# Reading a nanobody interface, change by change

The starting design is a 126-residue nanobody set against a largely helical site on a portion of the retrovirus-related Pol polyprotein from transposon TNT 1-94 of Sesamum latifolium. Every structure and outcome here is computed, not measured.

Target: MLRMCQIYAIPDRHIRYAATKVLFRTKVIEGSSVQEHGVKMLSLVEKLKDLKADLSKETYIDVILQSLRPSFDSFIVNYNMNRLDKDLHEMINMLVQCE

Starting design: QVQLVESGGGPVEAGGSLRLSCAASGRTSSIHFMAWFRQAPGKEREFLSVLRWARNSPSIADSVKGRFTMSRDPAKITVYLQMNGLKPEDTAVYYCAASSSPTILYIINPKYVDDWGQGTQVTVSS

Structure prediction before any mutation:
């Protein structure tokens, strides 16, 4: 009898917590391009999806906007005021064009 | 925690100009952003402009860009809204706002603003 009590594997809570923390704490590195930052943020989003810890698109957008340096204040203002609804790749492309 | 007092509103003819002031007092060292909003009768508060205090770096909403500018006087802990080319549709109560959050997203959404002034009426006649 190895009719075991099947406990569905839940992703390691510590791995999910660490990935979420990195996403929320990652900021644009001084001197680095917003394109490099965007690629890093997209990879973190994909990691959270792979860990079954996905967040809403709106949350990802807000976290990415909050991670930018002050020189992007006007972008953030106008993105929100124009009620833009872009996917993450489109938003990052817009950020690269504004840099 | 921060008290805000707007002034400089009043009647003005279409095409005219006004300069609004907002003086901050109280825990002013906590201010990261100051902003201007307006509210026309029956409408929601509309974001107009924000200034990151430490950098004197204003950002203006597209709807008023080119006509409105924002500036500060750090000695008086005061921000200004210079409004040029005024139109009847600019008639509203104008509000000053402040936020202690380092994140600009909180000051541009009136729901998350920490502190409001009482407002000053601007009336633009045609």
């Amino acid at each position: 009898m190895l009719r075991m009590c099947q406990i569905y594997a839940i992703p390691d809570r510590h791995i999910r917590y660490a990935a979420t923390k990195v996403l929320f704490r990652t900021k644009v590195i001084e001197g680095s391009s917003v394109q490099e930052h965007g690629v890093k943020m997209l990879s973190l989003v994909e990691k959270l999806k792979d860990l079954k810890a996905d967040l809403s698109k709106e949350t990802y957008i807000d976290v990415i906007l909050q991670s930018l340096r002050p020189s992007f204040d006007s972008f953030i203002v106008n993105y929100n005021m124009n009620r833009l609804d872009k996917d993450l790749h489109e938003m990052i492309n817009m950020l690269v064009q504004c840099e | 925690q921060v008290q805000l007092v707007e002034s400089g509103g009043g009647p003005v003819e279409a095409g005219g100009s006004l300069r609004l002031s907002c003086a901050a007092s109280g825990r002013t060292s906590s201010i990261h952003f100051m902003a201007w909003f307006r509210q026309a009768p029956g409408k929601e508060r509309e974001f107009l402009s924000v200034l990151r205090w430490a950098r004197n770096s204003p950002s203006i909403a597209d709807s008023v860009k080119g006509r409105f500018t924002m500036s500060r006087d750090p000695a008086k802990i005061t921000v200004y809204l210079q409004m040029n080319g005024l139109k009847p549709e600019d008639t509203a109560v104008y509000y000053c706002a402040a936020s202690s959050s380092p994140t600009i997203l909180y000051i541009i959404n009136p729901k998350y603003v920490d502190d409001w002034g009482q407002g000053t009426q601007v009336t633009v006649s045609s």

Numbering is sequential along each chain, with no antibody scheme. The binder's CDR2 meets the target's P70, D73, S74 and V77, while CDR3 stretches from the target's D62 to M81. In the binder's framework, F47 rests on target V77 and M81, and D62 hydrogen-bonds to target N82. Each candidate is built from and compared with the incumbent, the best design so far.

## CDR2 and CDR3 on the target's helices

Binder V50 grazes target V77, and binder L105 lies against target D62, L65, Q66 and I76. Is V50L+L105N predicted to hold on as well as before? Yes, about as well, so the incumbent stays. The new leucine reaches target V77, while the asparagine trades its predecessor's packing for a hydrogen bond to target N80. With further bonds to target N78, gains may offset losses.

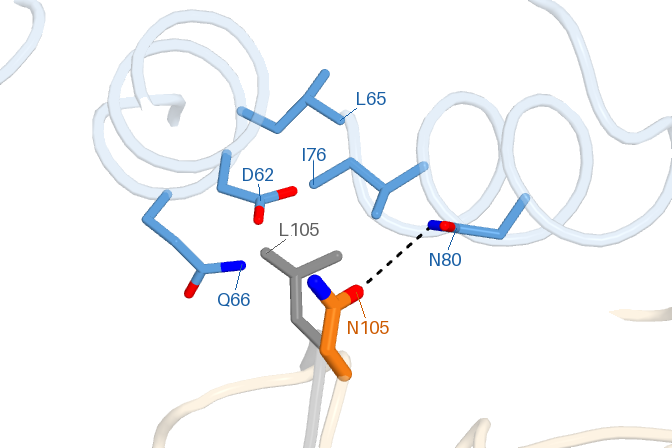
L105N beside target L65, I76 and N80, with the old side chain gray, the new one orange and target residues blue. Only one of the repeated predictions is pictured each time, with dashes for its possible hydrogen bonds; the text goes by what most predictions agree on, which may be fewer bonds.

Binder R52 rests on target P70 and forms a salt bridge with target D73; binder S59 hydrogen-bonds to target S74 and touches V77. Is R52H+S59F predicted to bind tighter, looser or the same? Much looser, with no reliable pose. Histidine, shorter and mostly uncharged, probably cannot sustain the bridge, though the bulky phenylalanine may contribute.

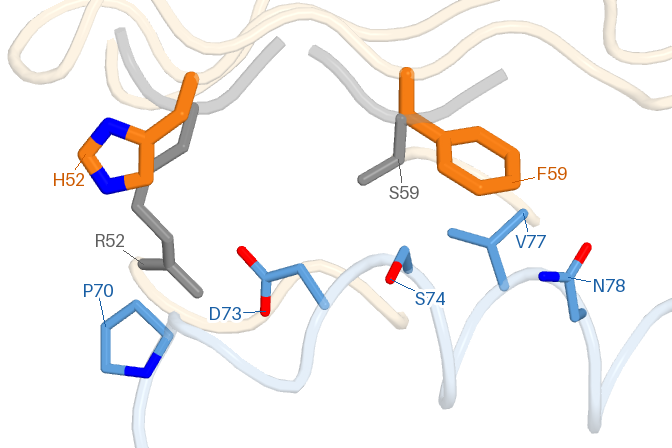
R52H+S59F near target P70, D73 and S74.

Binder R55 leans on target P70, and binder L105 covers the patch around target L65 and I76. Should we expect R55Y+L105V to bind more or less avidly? Less avidly. Its placement is uncertain, so contacts cannot tell us which change is responsible.

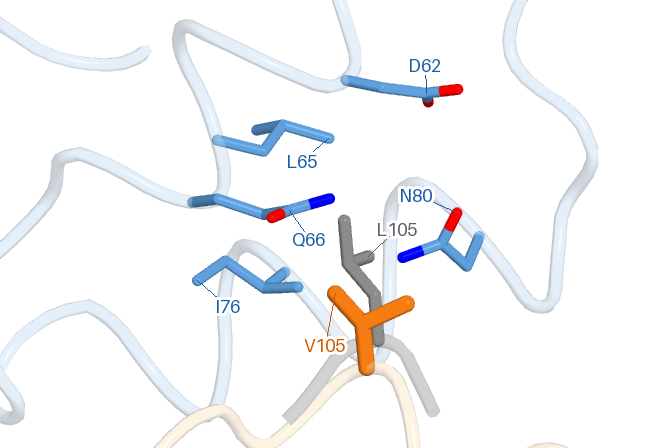
L105V near target L65, Q66 and I76.

Binder S59 bonds to target S74, binder L105 covers target L65 and I76, and binder V113 has no lasting contact. What happens to predicted binding with S59I+L105F+V113I? It improves, giving a new incumbent. Binder I59 exchanges hydrogen bonds for packing against target D73, S74 and V77. Binder F105 keeps the leucine's partners and adds a backbone hydrogen bond to target N80, while binder I113 stays clear. More buried nonpolar surface may explain the gain, but no change is isolated.

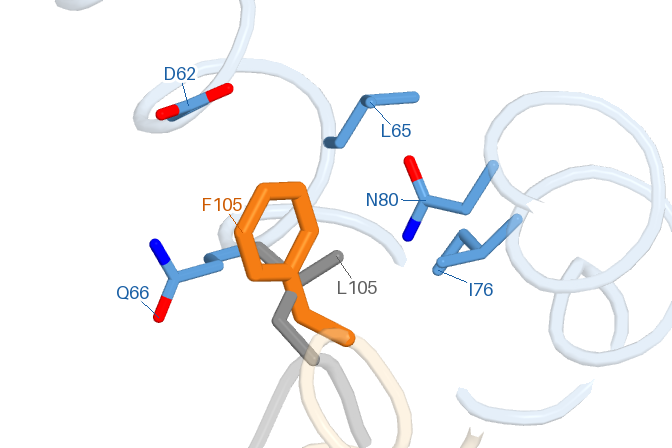
L105F among target D62, L65, Q66, I76 and N80.

## Around the target's D73 to M81

Binder I104 sits on target D73, I76 and V77, and binder I108 on target N80 and M81. Is predicted binding worse or better with I104K+I108Y? Far worse, and the complex cannot be modelled confidently. Lysine might seem to suit the aspartate, but burying its charge beside nonpolar residues is probably costly. The larger tyrosine may also fit poorly.

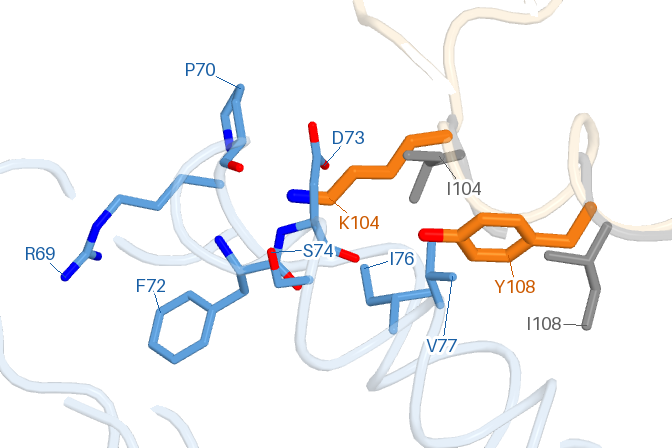
I104K+I108Y laid onto the incumbent's pose, near target D73, I76 and V77.

Binder R55 touches target P70, and binder I59 lies over target D73, S74 and V77. Does R55M+I59F compromise predicted recognition? Yes. The methionine still reaches target P70, but the phenylalanine leaves target D73 and extends to N78 and M81. Binder F105 loses target D62 and Q66, suggesting that the ring may nudge the binder out of position.

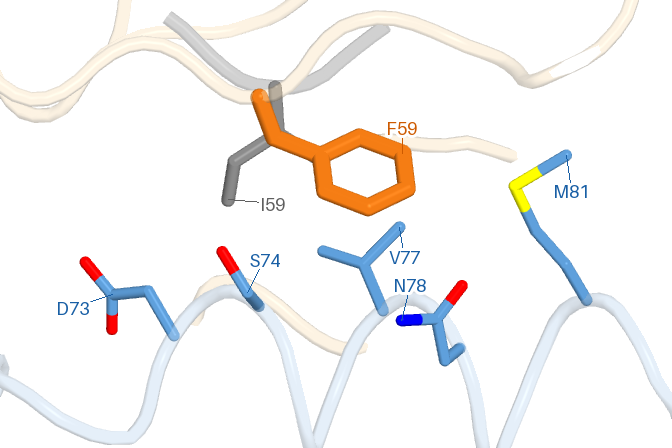
I59F near target S74, V77, N78 and M81.

Binder I59 contacts target D73, S74 and V77, whereas binder T103 only brushes target Q66. Is I59S+T103G expected to hold on as well? No, far less well, and no dependable pose emerges. Serine served in the starting design, so glycine loosening CDR3 is a plausible contributor alongside the lost isoleucine packing.

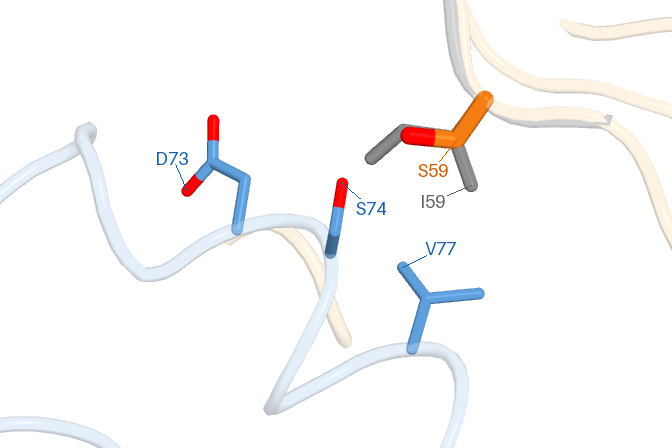
I59S laid onto the incumbent's pose, beside target D73, S74 and V77.

Binder I104, F105 and I108 together cover the target from D62 through I76 to M81. What is the computed verdict on I104Q+F105L+I108M: tighter, looser or the same? Much looser, without a trustworthy placement. The starting design already had leucine at 105, so suspicion falls more on the polar glutamine or the flexible methionine.

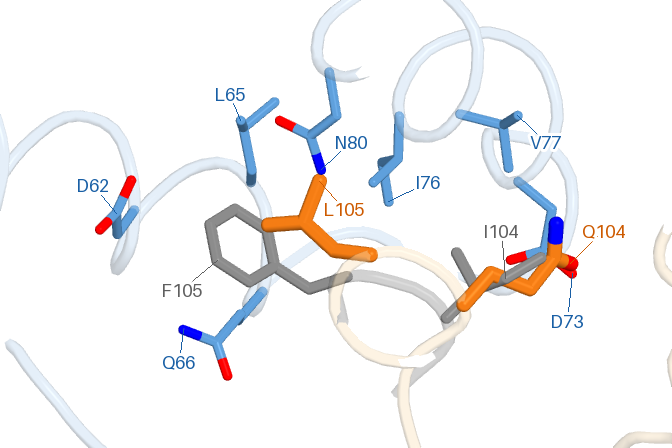
I104Q+F105L laid onto the incumbent's pose, near target L65, I76 and V77.

Binder F33, in CDR1, grazes target D73, which binder I59 also contacts along with S74 and V77. Is F33P+I59M predicted to bind more or less avidly? Far less avidly, and its position is unresolved. Proline may distort the backbone, and methionine may fit less snugly than isoleucine.

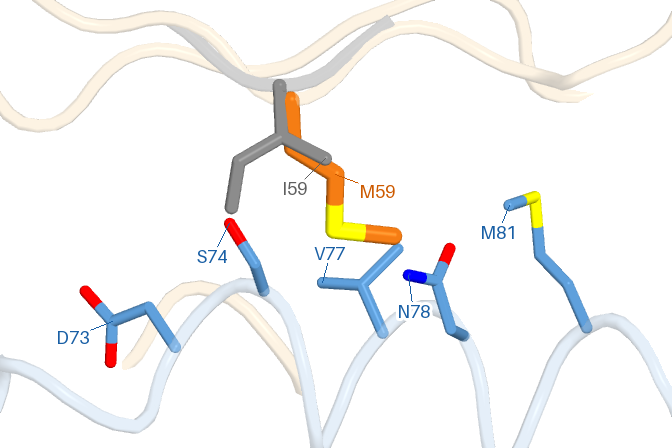
I59M laid onto the incumbent's pose, near target D73, S74 and V77.

## Between the target's Q66, P70 and N80

Binder R52 pairs with target D73, binder T103 skims target Q66, and binder F105 covers target L65 and I76. What does R52K+T103L+F105Q do to predicted binding? It becomes much weaker, with no convincing pose. Lysine keeps the charge but lacks arginine's broad hydrogen-bonding head, which may matter. The other changes prevent a firm attribution.

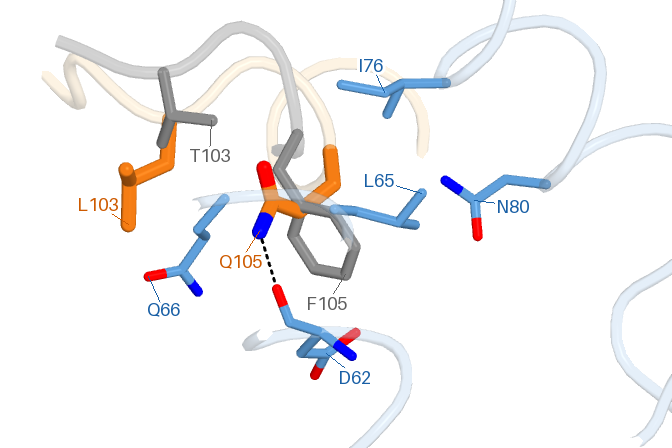
T103L+F105Q near target L65, Q66 and I76.

Binder R55 meets target P70, and binder I108 meets target N80 and M81. Is modelled binding worse or better with R55A+I108H? Worse. The histidine keeps both partners, but alanine no longer reaches the target, and binder F105 loses target I76. Reduced packing is a likely cause.

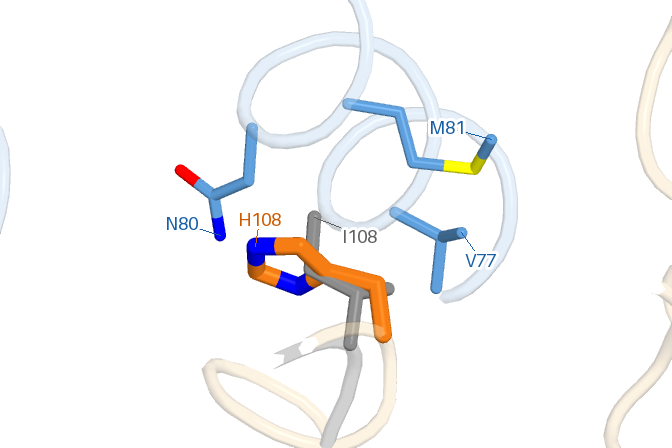
I108H beside target V77, N80 and M81.

Binder R52 bridges to target D73, while binder Y106 lightly touches target Q66. Is R52W+Y106P predicted to compromise recognition? Yes, severely, and no credible pose remains. Tryptophan cannot form the salt bridge, and proline here may bend CDR3 unfavorably.

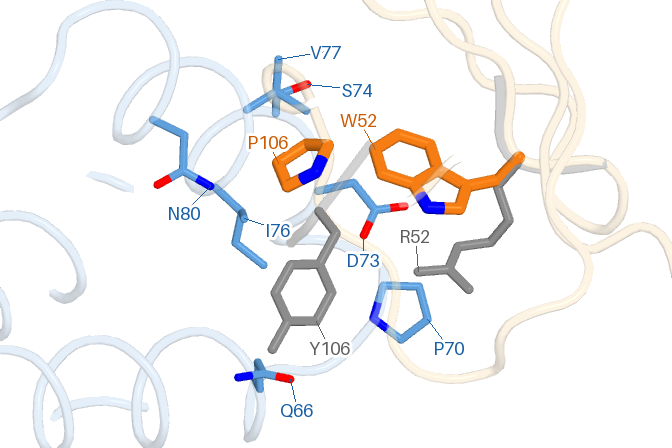
R52W+Y106P laid onto the incumbent's pose, near target Q66, P70 and D73.

Binder R55 rests against target P70, and binder I59 against target D73, S74 and V77. Does R55L+I59K hold on as well in the prediction? No, far less well. The leucine scarcely reaches target P70; the lysine hydrogen-bonds to target S74 but abandons D73 and V77. Binder F105 loses target I76 and its bond to N80, and binder I108 slides from target M81 toward I76 and V77. The new polar contact apparently cannot pay for this rearrangement.

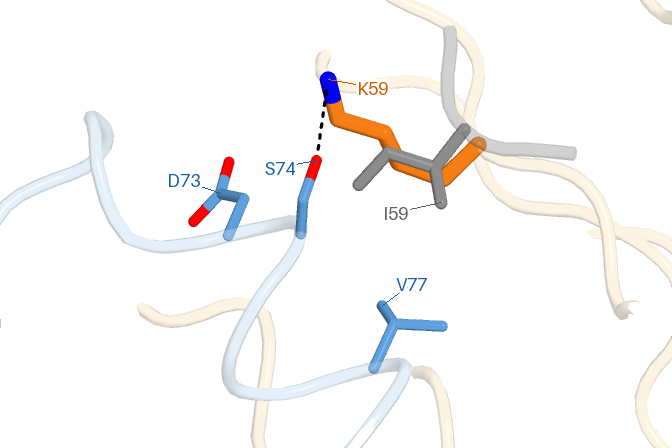
I59K beside target D73, S74 and V77.

## The CDR loops and their surroundings

Binder S101 makes no stable contact, while binder I108 touches target N80 and M81. Is S101R+I108P predicted to be tighter, looser or the same? Much looser, and the binder cannot be placed reliably. Proline may reshape this stretch of CDR3, or arginine may crowd the loop.

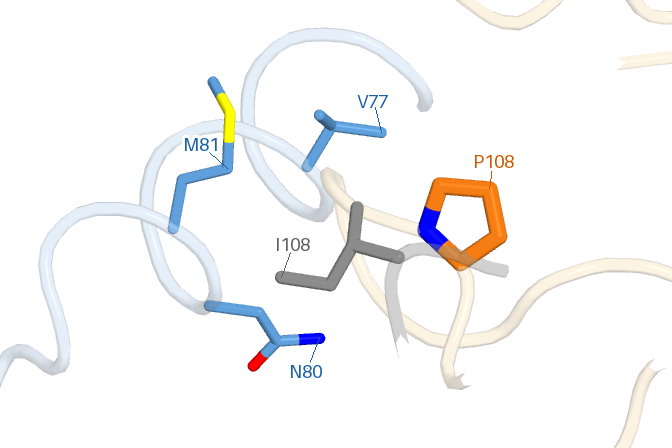
I108P laid onto the incumbent's pose, near target V77, N80 and M81.

Neither binder W53, in CDR2, nor binder K111, in CDR3, consistently touches the target. Is W53L+K111N expected to bind more or less avidly? More avidly, and it becomes the incumbent. Neither new residue engages the target, although binder T103 regains its packing against target Q66. The contacts do not really explain the gain; an effect on loop shape is possible.

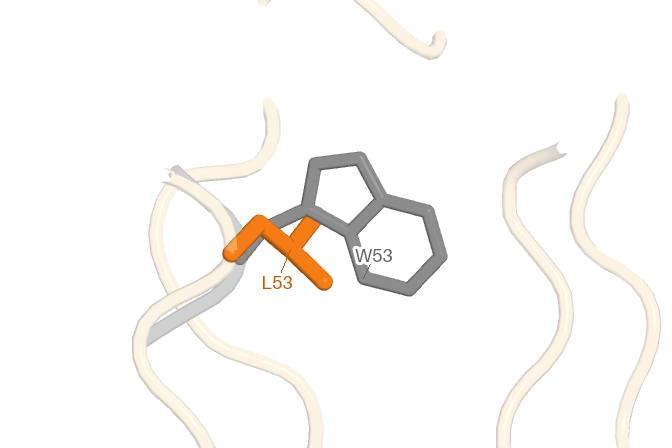
W53L, with no target residue close enough to be drawn.

Binder I104 lies on target D73, I76 and V77, and binder F105 spans target D62, L65, Q66, I76 and N80. What happens to predicted binding with I104P+F105L? It improves, and this candidate takes over. Proline keeps the isoleucine's partners. Leucine gives up target Q66 but retains D62, L65, I76 and the backbone bond to N80. Binder Y106 now packs against and hydrogen-bonds to target D62, and binder F33 settles onto target D73. Proline may stiffen the loop in a useful shape while staying nonpolar, though the changes are not tested separately.

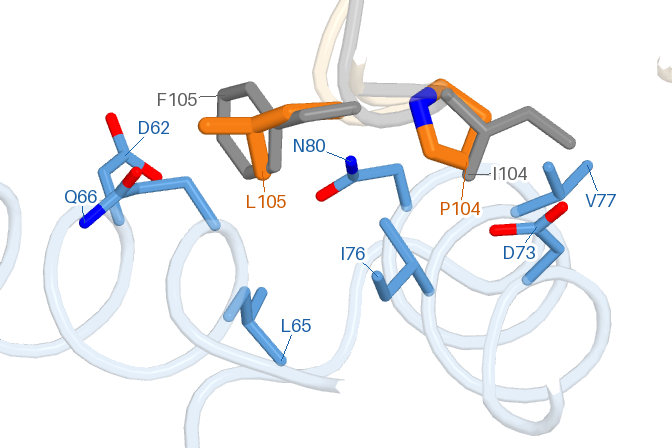
I104P+F105L among target D62, L65, D73, I76, V77 and N80.

## What this target wants

The best design carries W53L+S59I+I104P+K111N+V113I, with position 105 back at leucine. It is predicted to bind far better than the start, through a confidently modelled interface.

Final design: QVQLVESGGGPVEAGGSLRLSCAASGRTSSIHFMAWFRQAPGKEREFLSVLRLARNSPIIADSVKGRFTMSRDPAKITVYLQMNGLKPEDTAVYYCAASSSPTPLYIINPNYIDDWGQGTQVTVSS

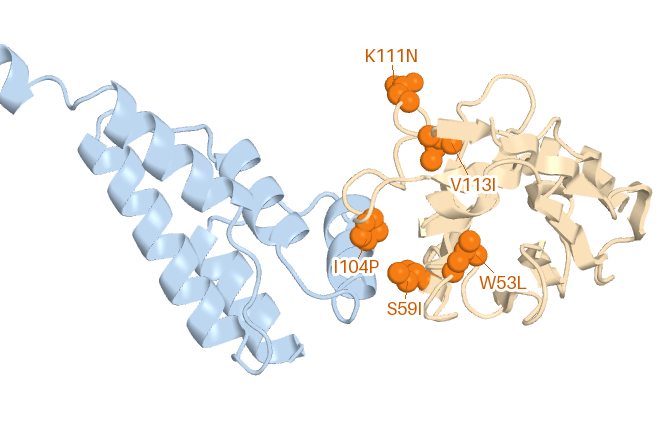
The final complex, with the target pale blue, the binder pale orange and side chains that differ from the start as orange spheres.

The predictions favor nonpolar cover over the target's L65, I76, V77 and M81. In the binder, that means isoleucine at 59 and 108, proline or isoleucine at 104, and leucine or phenylalanine at 105, supported by framework F47. Asparagine at 105 is tolerated alongside V50L, without a gain.

They also favor polar anchors: binder R52 against target D73, the backbone of binder 105 against target N80, and binder Y106 against target D62. Keep binder R55 beside target P70, since every candidate replacing it or R52 fares worse.

Avoid lysine or bulky rings at binder 59, lysine or glutamine at 104, glycine at 103, and proline at 33, 106 or 108. Each appears only in combination with other changes, so these warnings remain inferences.